Scientist: The target is MoryE10_24710, a UPF0250 protein from Methylogaea oryzae. Its sequence: MSEAAQPLLTFPCDFPIKAMGRDGEGFEATVLELVRRHAPDLRENAVAIRPSRNGRYLSVTVTVRAVSQEQLDAIYRELSSSEAVLMAL

The starting antibody Fv, numbered sequentially along each chain: VH: EVQLVQSGAEVKKPGSSVKVSCKASGGDFDIYIINWVRQAPGQGLEWMGGILPAFDEPNYAQKFQGRVTITADESTSTAYMELSSLRSEDTAVYFCARSRMTGNFYFDIWGQGTMVTVSS VL: QSVLTQPPSASGTPGLRVTISCSGSSSFLAFQDVNWYQHLPGTAPKLLIHSNDKRHSGVPDRFSGSKSGTSASLAISGLQSEDEADYYCAAFNRASSARVFGGGTKLTVL

Predicted structure:
């Protein structure tokens, strides 16, 4: 019997991109700038922000309407290259 | 030195639960994902889930959704994995591992492993 | 089993070079970084290569990684008897938010 396929993304889709960094001025703006380089048309309610339990870190979730895997990978490479972004999920 | 030290081996009956601990020392606990990976006899490595302790955010592999609970206690730098409704197929070595804070999620530090045997 | 396919076994001659392949679908692996782990039975797995081709701290430079399209490779030059182990490739699946391992390759040094 054939193995069941692992899930793959189906495009277009709404995809939540989560970036984490130290809680400091400008982190949200930095994340938005990086995401907009490849997804410039964000919806009004695209962004959610959450501090860590101890307040040292900030989580910025940007929901994008992703149209391809290439687009998502480009966004994650932008985020990974930024010193301000400690983690991108 | 960063180390992950796991609790000892366990022998369990089918239908019961097991809770394995993973204590981190020598580094920041809250900024890394603590992951759980198991290996059943004769099988490969299988990711079960992980937790980002700073945000209390667990994430589970679909296969284990509903049976696994992953938690973290920042004050003791300890993560826990509890697997319920145990079956003989859950006999495995269970590893904790921390992942880097990059988008590729590689596991740079591993615990020593905890053997869990499920038998009647 | 896995979206990442490895040969179940490989063999190599001491002092020579061996490669271990890892392949995935074009829509998955073409855009994901690949990591490589060594697993000696009775021990914890050990990170060898991350980000396709970056050696982890303390890993000898006879280990190297590469990735092209939907295929990744681990190469071991100057093969030694201590390199006999299981080798796993791994990547992140964003659709499931899951870390995915290949099925593993048992390397025998003859």
């Amino acid at each position: 019997m054939s193995e069941a396929a692992q899930p793959l993304l189906t495009f277009p889709c709404d995809f939540p991109i989560k970036a984490m960094g130290r809680d400091g001025e400008g982190f949200e703006a930095t994340v938005l700038e990086l995401v907009r380089r490849h997804a410039p048309d964000l919806r009004e309610n695209a962004v959610a922000i959450r501090p860590s339990r101890n307040g040292r870190y900030l989580s910025v979730t940007v929901t994008v309407r992703a149209v391809s895997q290439e687009q998502l990978d480009a966004i994650y490479r932008e985020l990974s290259s930024s010193e301000a972004v400690l983690m991108a999920l | 030195e960063v180390q992950l030290v796991q609790s000892g081996a366990e022998v369990k009956k089918p239908g019961s639960s097991v809770k394995v601990s993973c204590k981190a020392s020598g580094g920041d606990f809250d900024i890394y994902i603590i992951n759980w990976v198991r290996q059943a006899p004769g099988q490969g490595l299988e990711w079960m889930g992980g937790i980002l302790p700073a945000f209390d955010e667990p994430n589970y592999a679909q296969k284990f959704q509903g049976r696994v609970t992953i938690t973290a206690d920042e004050s003791t730098s300890t993560a826990y994995m509890e697997l319920s409704s145990l079956r003989s197929e859950d006999t495995a070595v269970y590893f904790c591992a921390r992942s880097r804070m990059t988008g590729n999620f590689y596991f740079d530090i591993w615990g020593q492993g905890t053997m869990v045997t499920v038998s009647s | 089993q896995s979206v990442l396919t490895q040969p179940p076994s490989a063999s190599g001659t001491p002092g020579l070079r061996v490669t271990i392949s890892c392949s995935g679908s074009s829509s998955f692996l073409a855009f994901q970084d690949v990591n490589w782990y060594q697993h000696l039975p009775g021990t914890a797995p050990k990170l060898l290569i991350h980000s396709n081709d970056k050696r982890h701290s303390g890993v000898p430079d006879r280990f190297s990684g590469s990735k092209s399209g939907t295929s990744a490779s681990l190469a071991i030059s100057g093969l030694q008897s201590e390199d006999e182990a299981d080798y796993y490739c791994a990547a992140f699946n964003r659709a499931s938010s899951a870390r995915v391992f290949g099925g593993g390759t048992k390397l025998t040094v003859l």

Where is the site?

Colleague: It spans several strands, nearby loops and a helix. All structures and binding effects here are computed estimates that only experiments could confirm.

Scientist: The first trial changes heavy alanine 54 to isoleucine, light phenylalanine 31 to isoleucine and light arginine 94 to tyrosine. True or false: predicted binding changes very little.

Colleague: False; it improves, and this becomes the working design. In CDR-L3, Tyr94 keeps arginine's contacts with target Phe15 and Tyr76, adds Leu72, and hydrogen-bonds to Gln69 and Asp73. In CDR-H2, Ile54 newly reaches target Ser52 and Asn54. In CDR-L1, Ile31 trades target Gln69 and Glu70 for Arg77, keeping Asp73. No substitution can claim the credit alone.

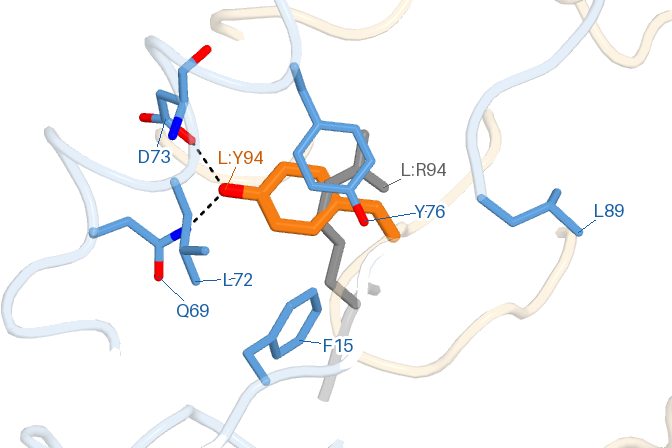
Light arginine 94 to tyrosine near target Phe15, Gln69, Asp73 and Tyr76, with the old side chain gray, the new orange and the target blue. Here and below, any dashes link polar atoms that lie close in one sampled model; a bond that most other predictions lack is treated as absent in the text.

Scientist: With heavy glutamate 57 to aspartate and light tyrosine 94 to leucine, is the antibody predicted to attach better?

Colleague: No, far less well. Asp57, in CDR-H2, retains the salt bridges to target Lys18 and Arg50. Leu94 still touches target Phe15 and Tyr76 but loses Leu72 and tyrosine's hydrogen bonds, the likelier cause.

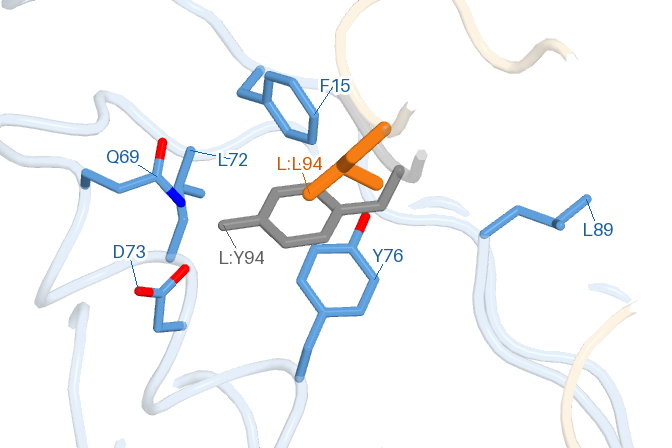
Light tyrosine 94 to leucine near target Phe15, Leu72 and Tyr76.

Scientist: Do light serine 26 to threonine and light serine 96 to threonine make it a less effective binder?

Colleague: No; it is predicted to be about equally effective, and the working design stays. These CDR-L1 and CDR-L3 serines only graze target Asp73 and Pro7, respectively, and neither threonine makes a lasting contact.

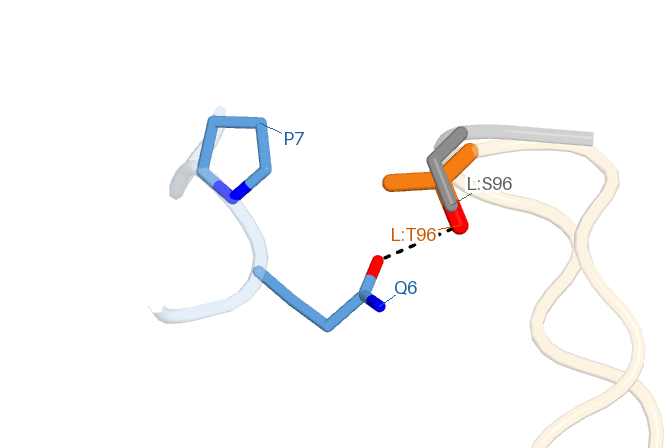
Light serine 96 to threonine near target Gln6 and Pro7.

Scientist: Rate heavy aspartate 30 to asparagine, heavy threonine 102 to leucine and light tyrosine 94 to leucine: helps, hurts or neutral?

Colleague: Together they hurt predicted binding badly. Asn30, in CDR-H1, drops the hydrogen bond to target Asn54. Position 102, in CDR-H3, just brushes target Leu86 either way. Leu94 again lacks tyrosine's hydrogen bonds, though the blame may be shared.

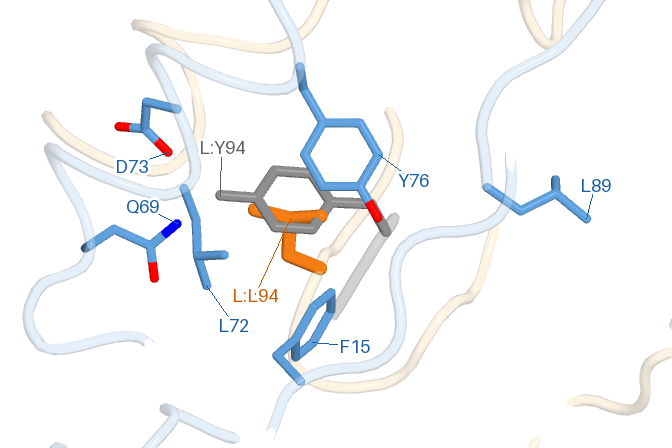
Light tyrosine 94 to leucine near target Gln69, Asp73 and Tyr76.

Scientist: True or false: light tyrosine 94 to phenylalanine, alone, would favor binding.

Colleague: False; it is predicted to disfavor binding strongly. Only the hydroxyl is removed, yet the pose shifts and the ring retains just target Tyr76. The hydroxyl's bonds to target Gln69 and Asp73 probably hold the ring in place.

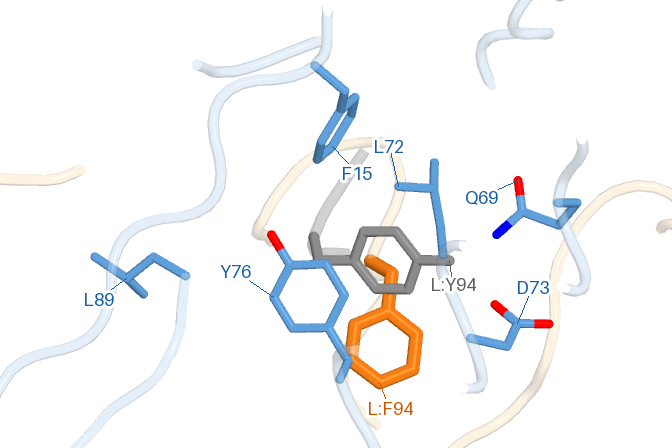
Light tyrosine 94 to phenylalanine near target Gln69, Asp73 and Tyr76.

Scientist: True or false: light isoleucine 31 to valine with light tyrosine 94 to arginine changes binding very little.

Colleague: False; predicted binding deteriorates. Val31 swaps target Arg77 for Gln69. Arg94 lies against target Phe15 and Tyr76 but, although it can donate hydrogen bonds, reproduces none of tyrosine's. Geometry seems to matter along with polarity.

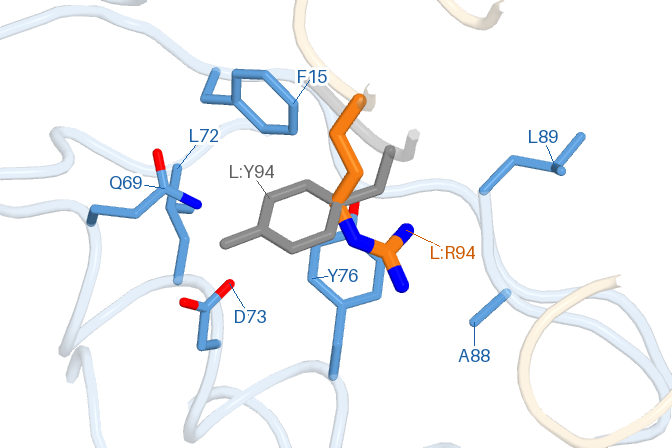
Light tyrosine 94 to arginine near target Phe15, Asp73 and Tyr76.

Scientist: Does it attach better after heavy leucine 52 to glutamine, heavy phenylalanine 55 to lysine and light serine 26 to proline?

Colleague: No, predicted attachment is far worse, and no reliable pose emerges. In the working design's CDR-H2, Leu52 and Phe55 both cover target Met20, and Phe55 also lies along Arg50 to Ser52 and Tyr57 to Ser59. Polar replacements plausibly spoil that packing, though the proline could also distort CDR-L1.

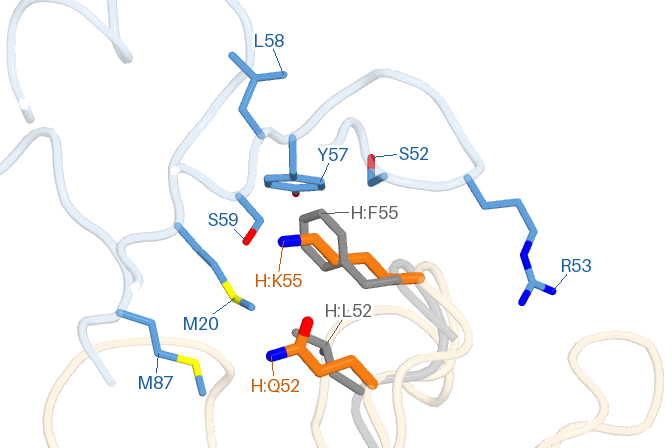
Heavy phenylalanine 55 to lysine and leucine 52 to glutamine, laid onto the earlier pose, near target Met20, Tyr57 and Ser59.

Scientist: Does light alanine 95 to tyrosine make it less effective?

Colleague: Yes, much less, by prediction. Ala95, in CDR-L3, rests on target Leu9. Tyr95 instead takes up the contacts characteristic of Tyr94, which now touches target Ala88. Meanwhile heavy Phe105 loses target Leu89, and heavy Glu74 its salt bridge to target Arg53. The tyrosines seem to compete for one pocket, disturbing the wider interface.

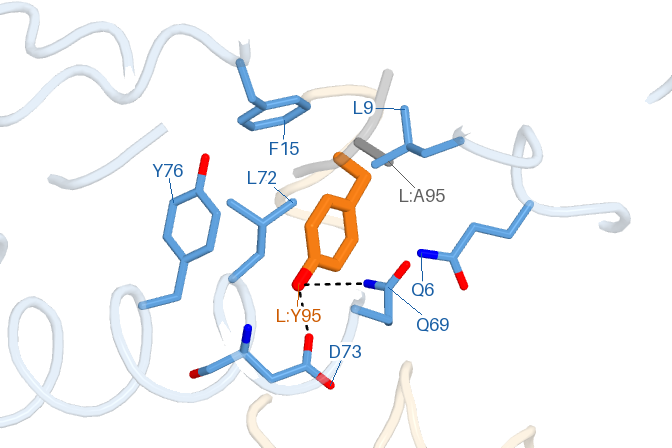
Light alanine 95 to tyrosine near target Leu9, Phe15, Gln69 and Tyr76.

Scientist: How would you rate light serine 97 to lysine?

Colleague: It helps predicted binding and joins the working design. This CDR-L3 serine has no lasting contact. Lysine reaches target Phe15 and Leu89, and hydrogen-bonds to Tyr76 and the backbones of Pro16 and Leu89. Its long hydrocarbon stem apparently supplies packing while delivering an amino group to oxygens beyond serine's reach.

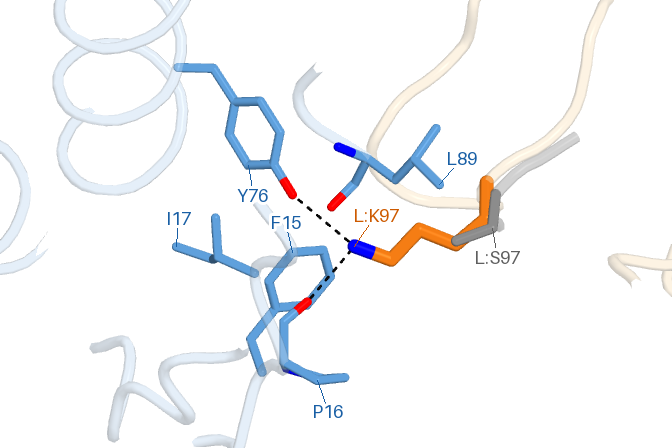
Light serine 97 to lysine near target Phe15, Pro16, Tyr76 and Leu89.

Scientist: True or false: heavy phenylalanine 55 to glutamate with light isoleucine 31 to valine would favor binding.

Colleague: False; predicted binding falls sharply. Glu55 gains a salt bridge to target Lys18 and keeps Met20 and the backbone bond to Arg50, but gives up the ring's other packing. Val31 loses target Asp73. The new charge pair apparently cannot repay those losses.

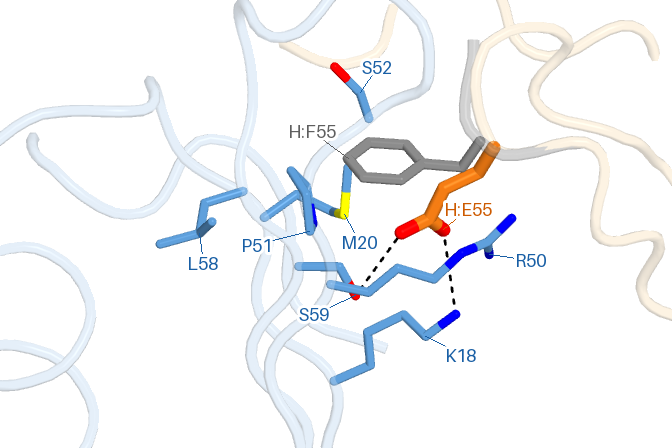
Heavy phenylalanine 55 to glutamate near target Lys18, Met20 and Arg50.

Scientist: True or false: heavy leucine 52 to isoleucine with heavy glutamate 57 to threonine changes binding very little.

Colleague: False; it deteriorates in the prediction. Ile52 still contacts target Met20. Thr57 replaces the salt bridges to target Lys18 and Arg50 with a hydrogen bond to Arg50. Losing an acid beside these basic residues is the likelier cost.

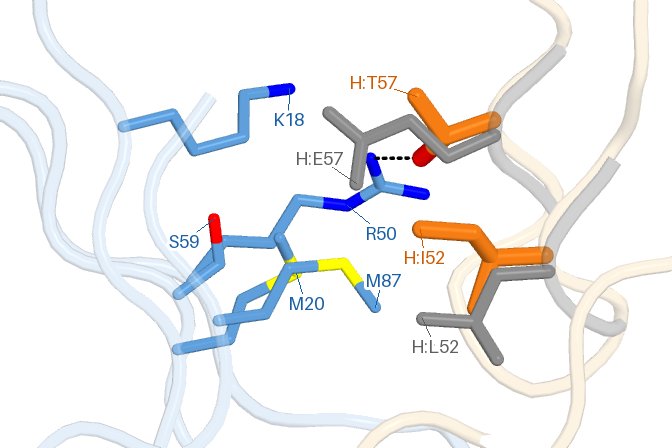
Heavy glutamate 57 to threonine and leucine 52 to isoleucine near target Lys18, Met20 and Arg50.

Scientist: Does it attach better after heavy isoleucine 54 to threonine?

Colleague: No, predicted attachment is about as before, so isoleucine stays. Threonine loses target Tyr57 but keeps Ser52 and the backbone-to-backbone hydrogen bond with Arg53, which needs no particular side chain.

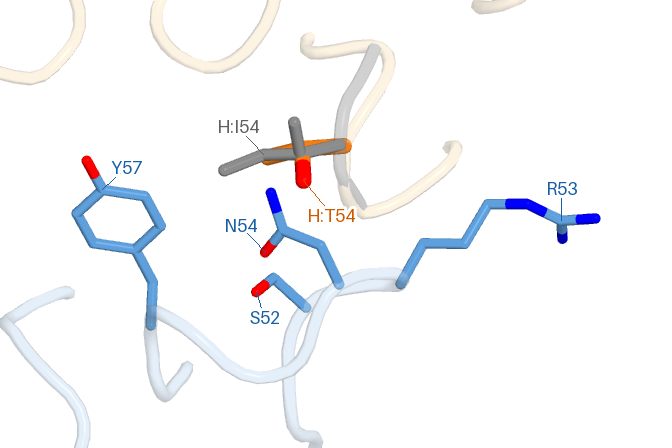
Heavy isoleucine 54 to threonine near target Ser52, Arg53 and Tyr57.

Scientist: Do heavy aspartate 30 to leucine, heavy phenylalanine 55 to tyrosine and light alanine 95 to glycine make it less effective?

Colleague: Yes, far less, by prediction. Tyr55 hydrogen-bonds to target Ser59's backbone but leaves Met20, Pro51, Tyr57 and Leu58, and neighboring Ile54 loses its bond to target Arg53. Gly95 gives up target Leu9, while position 30 had little contact to lose. The hydroxyl may displace the ring, but its effect is not isolated.

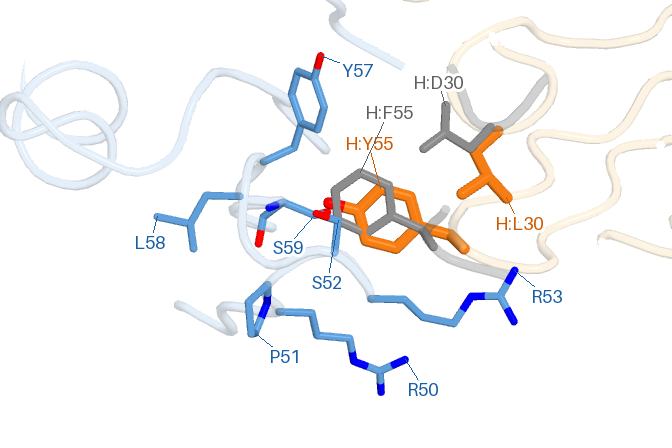
Heavy phenylalanine 55 to tyrosine and aspartate 30 to leucine near target Ser52, Tyr57 and Ser59.

Scientist: Rate light phenylalanine 92 to serine.

Colleague: It hurts predicted binding greatly. This CDR-L3 ring sits against target Leu89, which serine does not reach. Light Lys97 also loses target Phe15, so the ring may brace the loop as well as cover a hydrophobic residue.

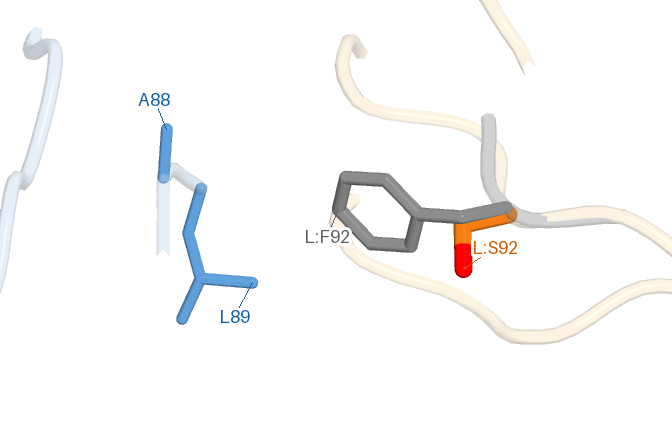
Light phenylalanine 92 to serine near target Ala88 and Leu89.

Scientist: True or false: heavy aspartate 56 to asparagine, light serine 27 to glycine and light phenylalanine 92 to proline would favor binding.

Colleague: False; they strongly disfavor predicted binding. Asn56, in CDR-H2, makes closer contact with target Arg53, but Gly27, in CDR-L1, loses target Gln69, and Pro92 loses target Leu89. Light Tyr94 also parts from target Phe15 and its bond to Gln69. Given the serine result, removing Phe92 could explain much of this.

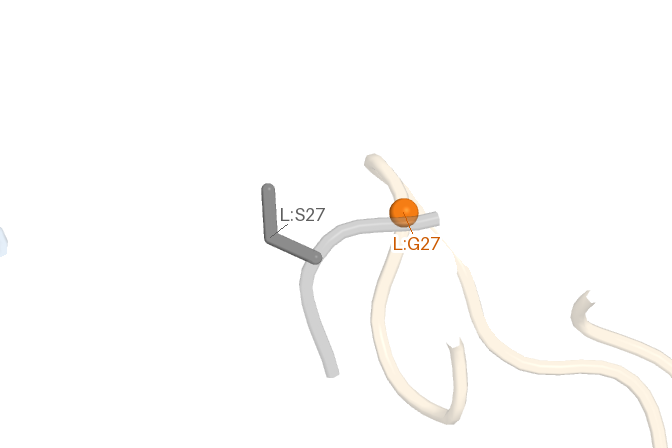
Light serine 27 to glycine, with the old binder laid onto the new pose and no target residue close enough to draw.

Scientist: True or false: heavy isoleucine 54 to valine changes binding very little.

Colleague: True, as predicted, and isoleucine stays. Valine preserves the contacts with target Ser52 and Tyr57 and the backbone bond to Arg53, and adds Asn54. Modestly sized branched side chains seem interchangeable here.

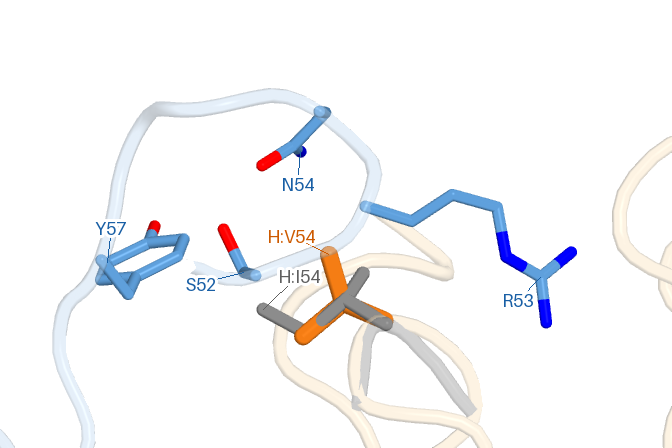
Heavy isoleucine 54 to valine near target Ser52, Arg53, Asn54 and Tyr57.

Scientist: Does it attach better with heavy aspartate 56 to glutamate, light isoleucine 31 to phenylalanine and light tyrosine 94 to phenylalanine?

Colleague: No, predicted attachment is much poorer. Glu56 forms a salt bridge with target Arg53, but heavy Pro53 and Ile54 lose their backbone bonds to it. Phe31 adds target Gln69 and Glu70. Phe94 again forfeits tyrosine's hydrogen bonds, a substitution already very costly alone.

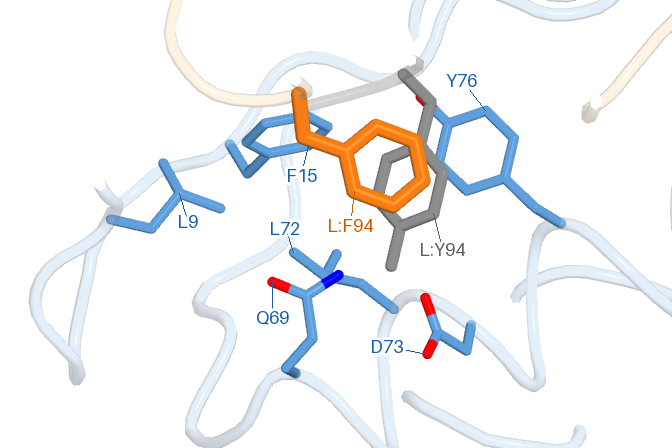
Light tyrosine 94 to phenylalanine near target Phe15, Gln69 and Tyr76.

Scientist: Do heavy glutamate 57 to aspartate and light arginine 99 to isoleucine make it less effective?

Colleague: No, it is predicted to be more effective, and both enter the working design. Asp57 keeps the salt bridge to target Lys18 but loses Arg50. Arg99, in CDR-L3, only skims target Leu89, and isoleucine makes no stable contact. The contacts do not explain this gain, and neither substitution is isolated.

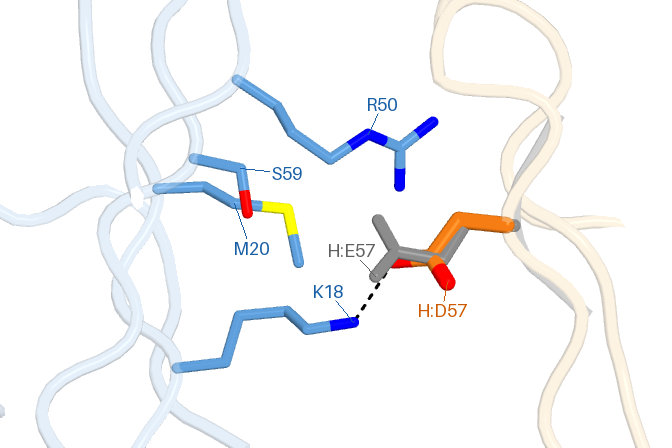
Heavy glutamate 57 to aspartate near target Lys18 and Arg50.

Scientist: Which design is best overall?

Colleague: That last one, with a confidently modelled interface and far better predicted binding than the start. It carries heavy Ile54 and Asp57 and light Ile31, Tyr94, Lys97 and Ile99. Its sequences: VH: EVQLVQSGAEVKKPGSSVKVSCKASGGDFDIYIINWVRQAPGQGLEWMGGILPIFDDPNYAQKFQGRVTITADESTSTAYMELSSLRSEDTAVYFCARSRMTGNFYFDIWGQGTMVTVSS VL: QSVLTQPPSASGTPGLRVTISCSGSSSFLAIQDVNWYQHLPGTAPKLLIHSNDKRHSGVPDRFSGSKSGTSASLAISGLQSEDEADYYCAAFNYASKAIVFGGGTKLTVL

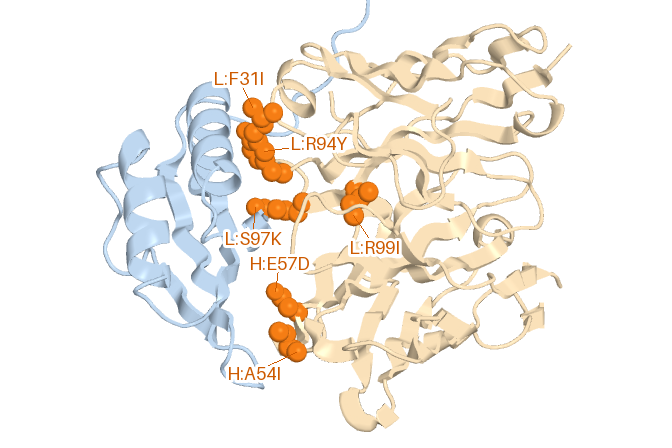
The final complex, with the target pale blue, the binder pale orange and side chains that differ from the start as orange spheres.

Scientist: What does this target want from a binder?

Colleague: On the light chain, the predictions favor tyrosine at 94, packing against target Phe15, Leu72 and Tyr76 while hydrogen-bonding to Gln69 and Asp73. They also favor lysine at 97 reaching the target's backbone, phenylalanine at 92 against target Leu89, and alanine at 95.

On the heavy chain, they favor phenylalanine at 55 over target Met20 and the adjoining strands, and an acid at 57 facing target Lys18, though both inferences rest on combined substitutions. Position 54 accepts isoleucine, valine or threonine, each keeping the backbone bond to target Arg53.

They disfavor removing light Tyr94's hydroxyl, crowding it with a neighboring tyrosine, or trading aromatic packing for polar side chains, even when a new salt bridge results.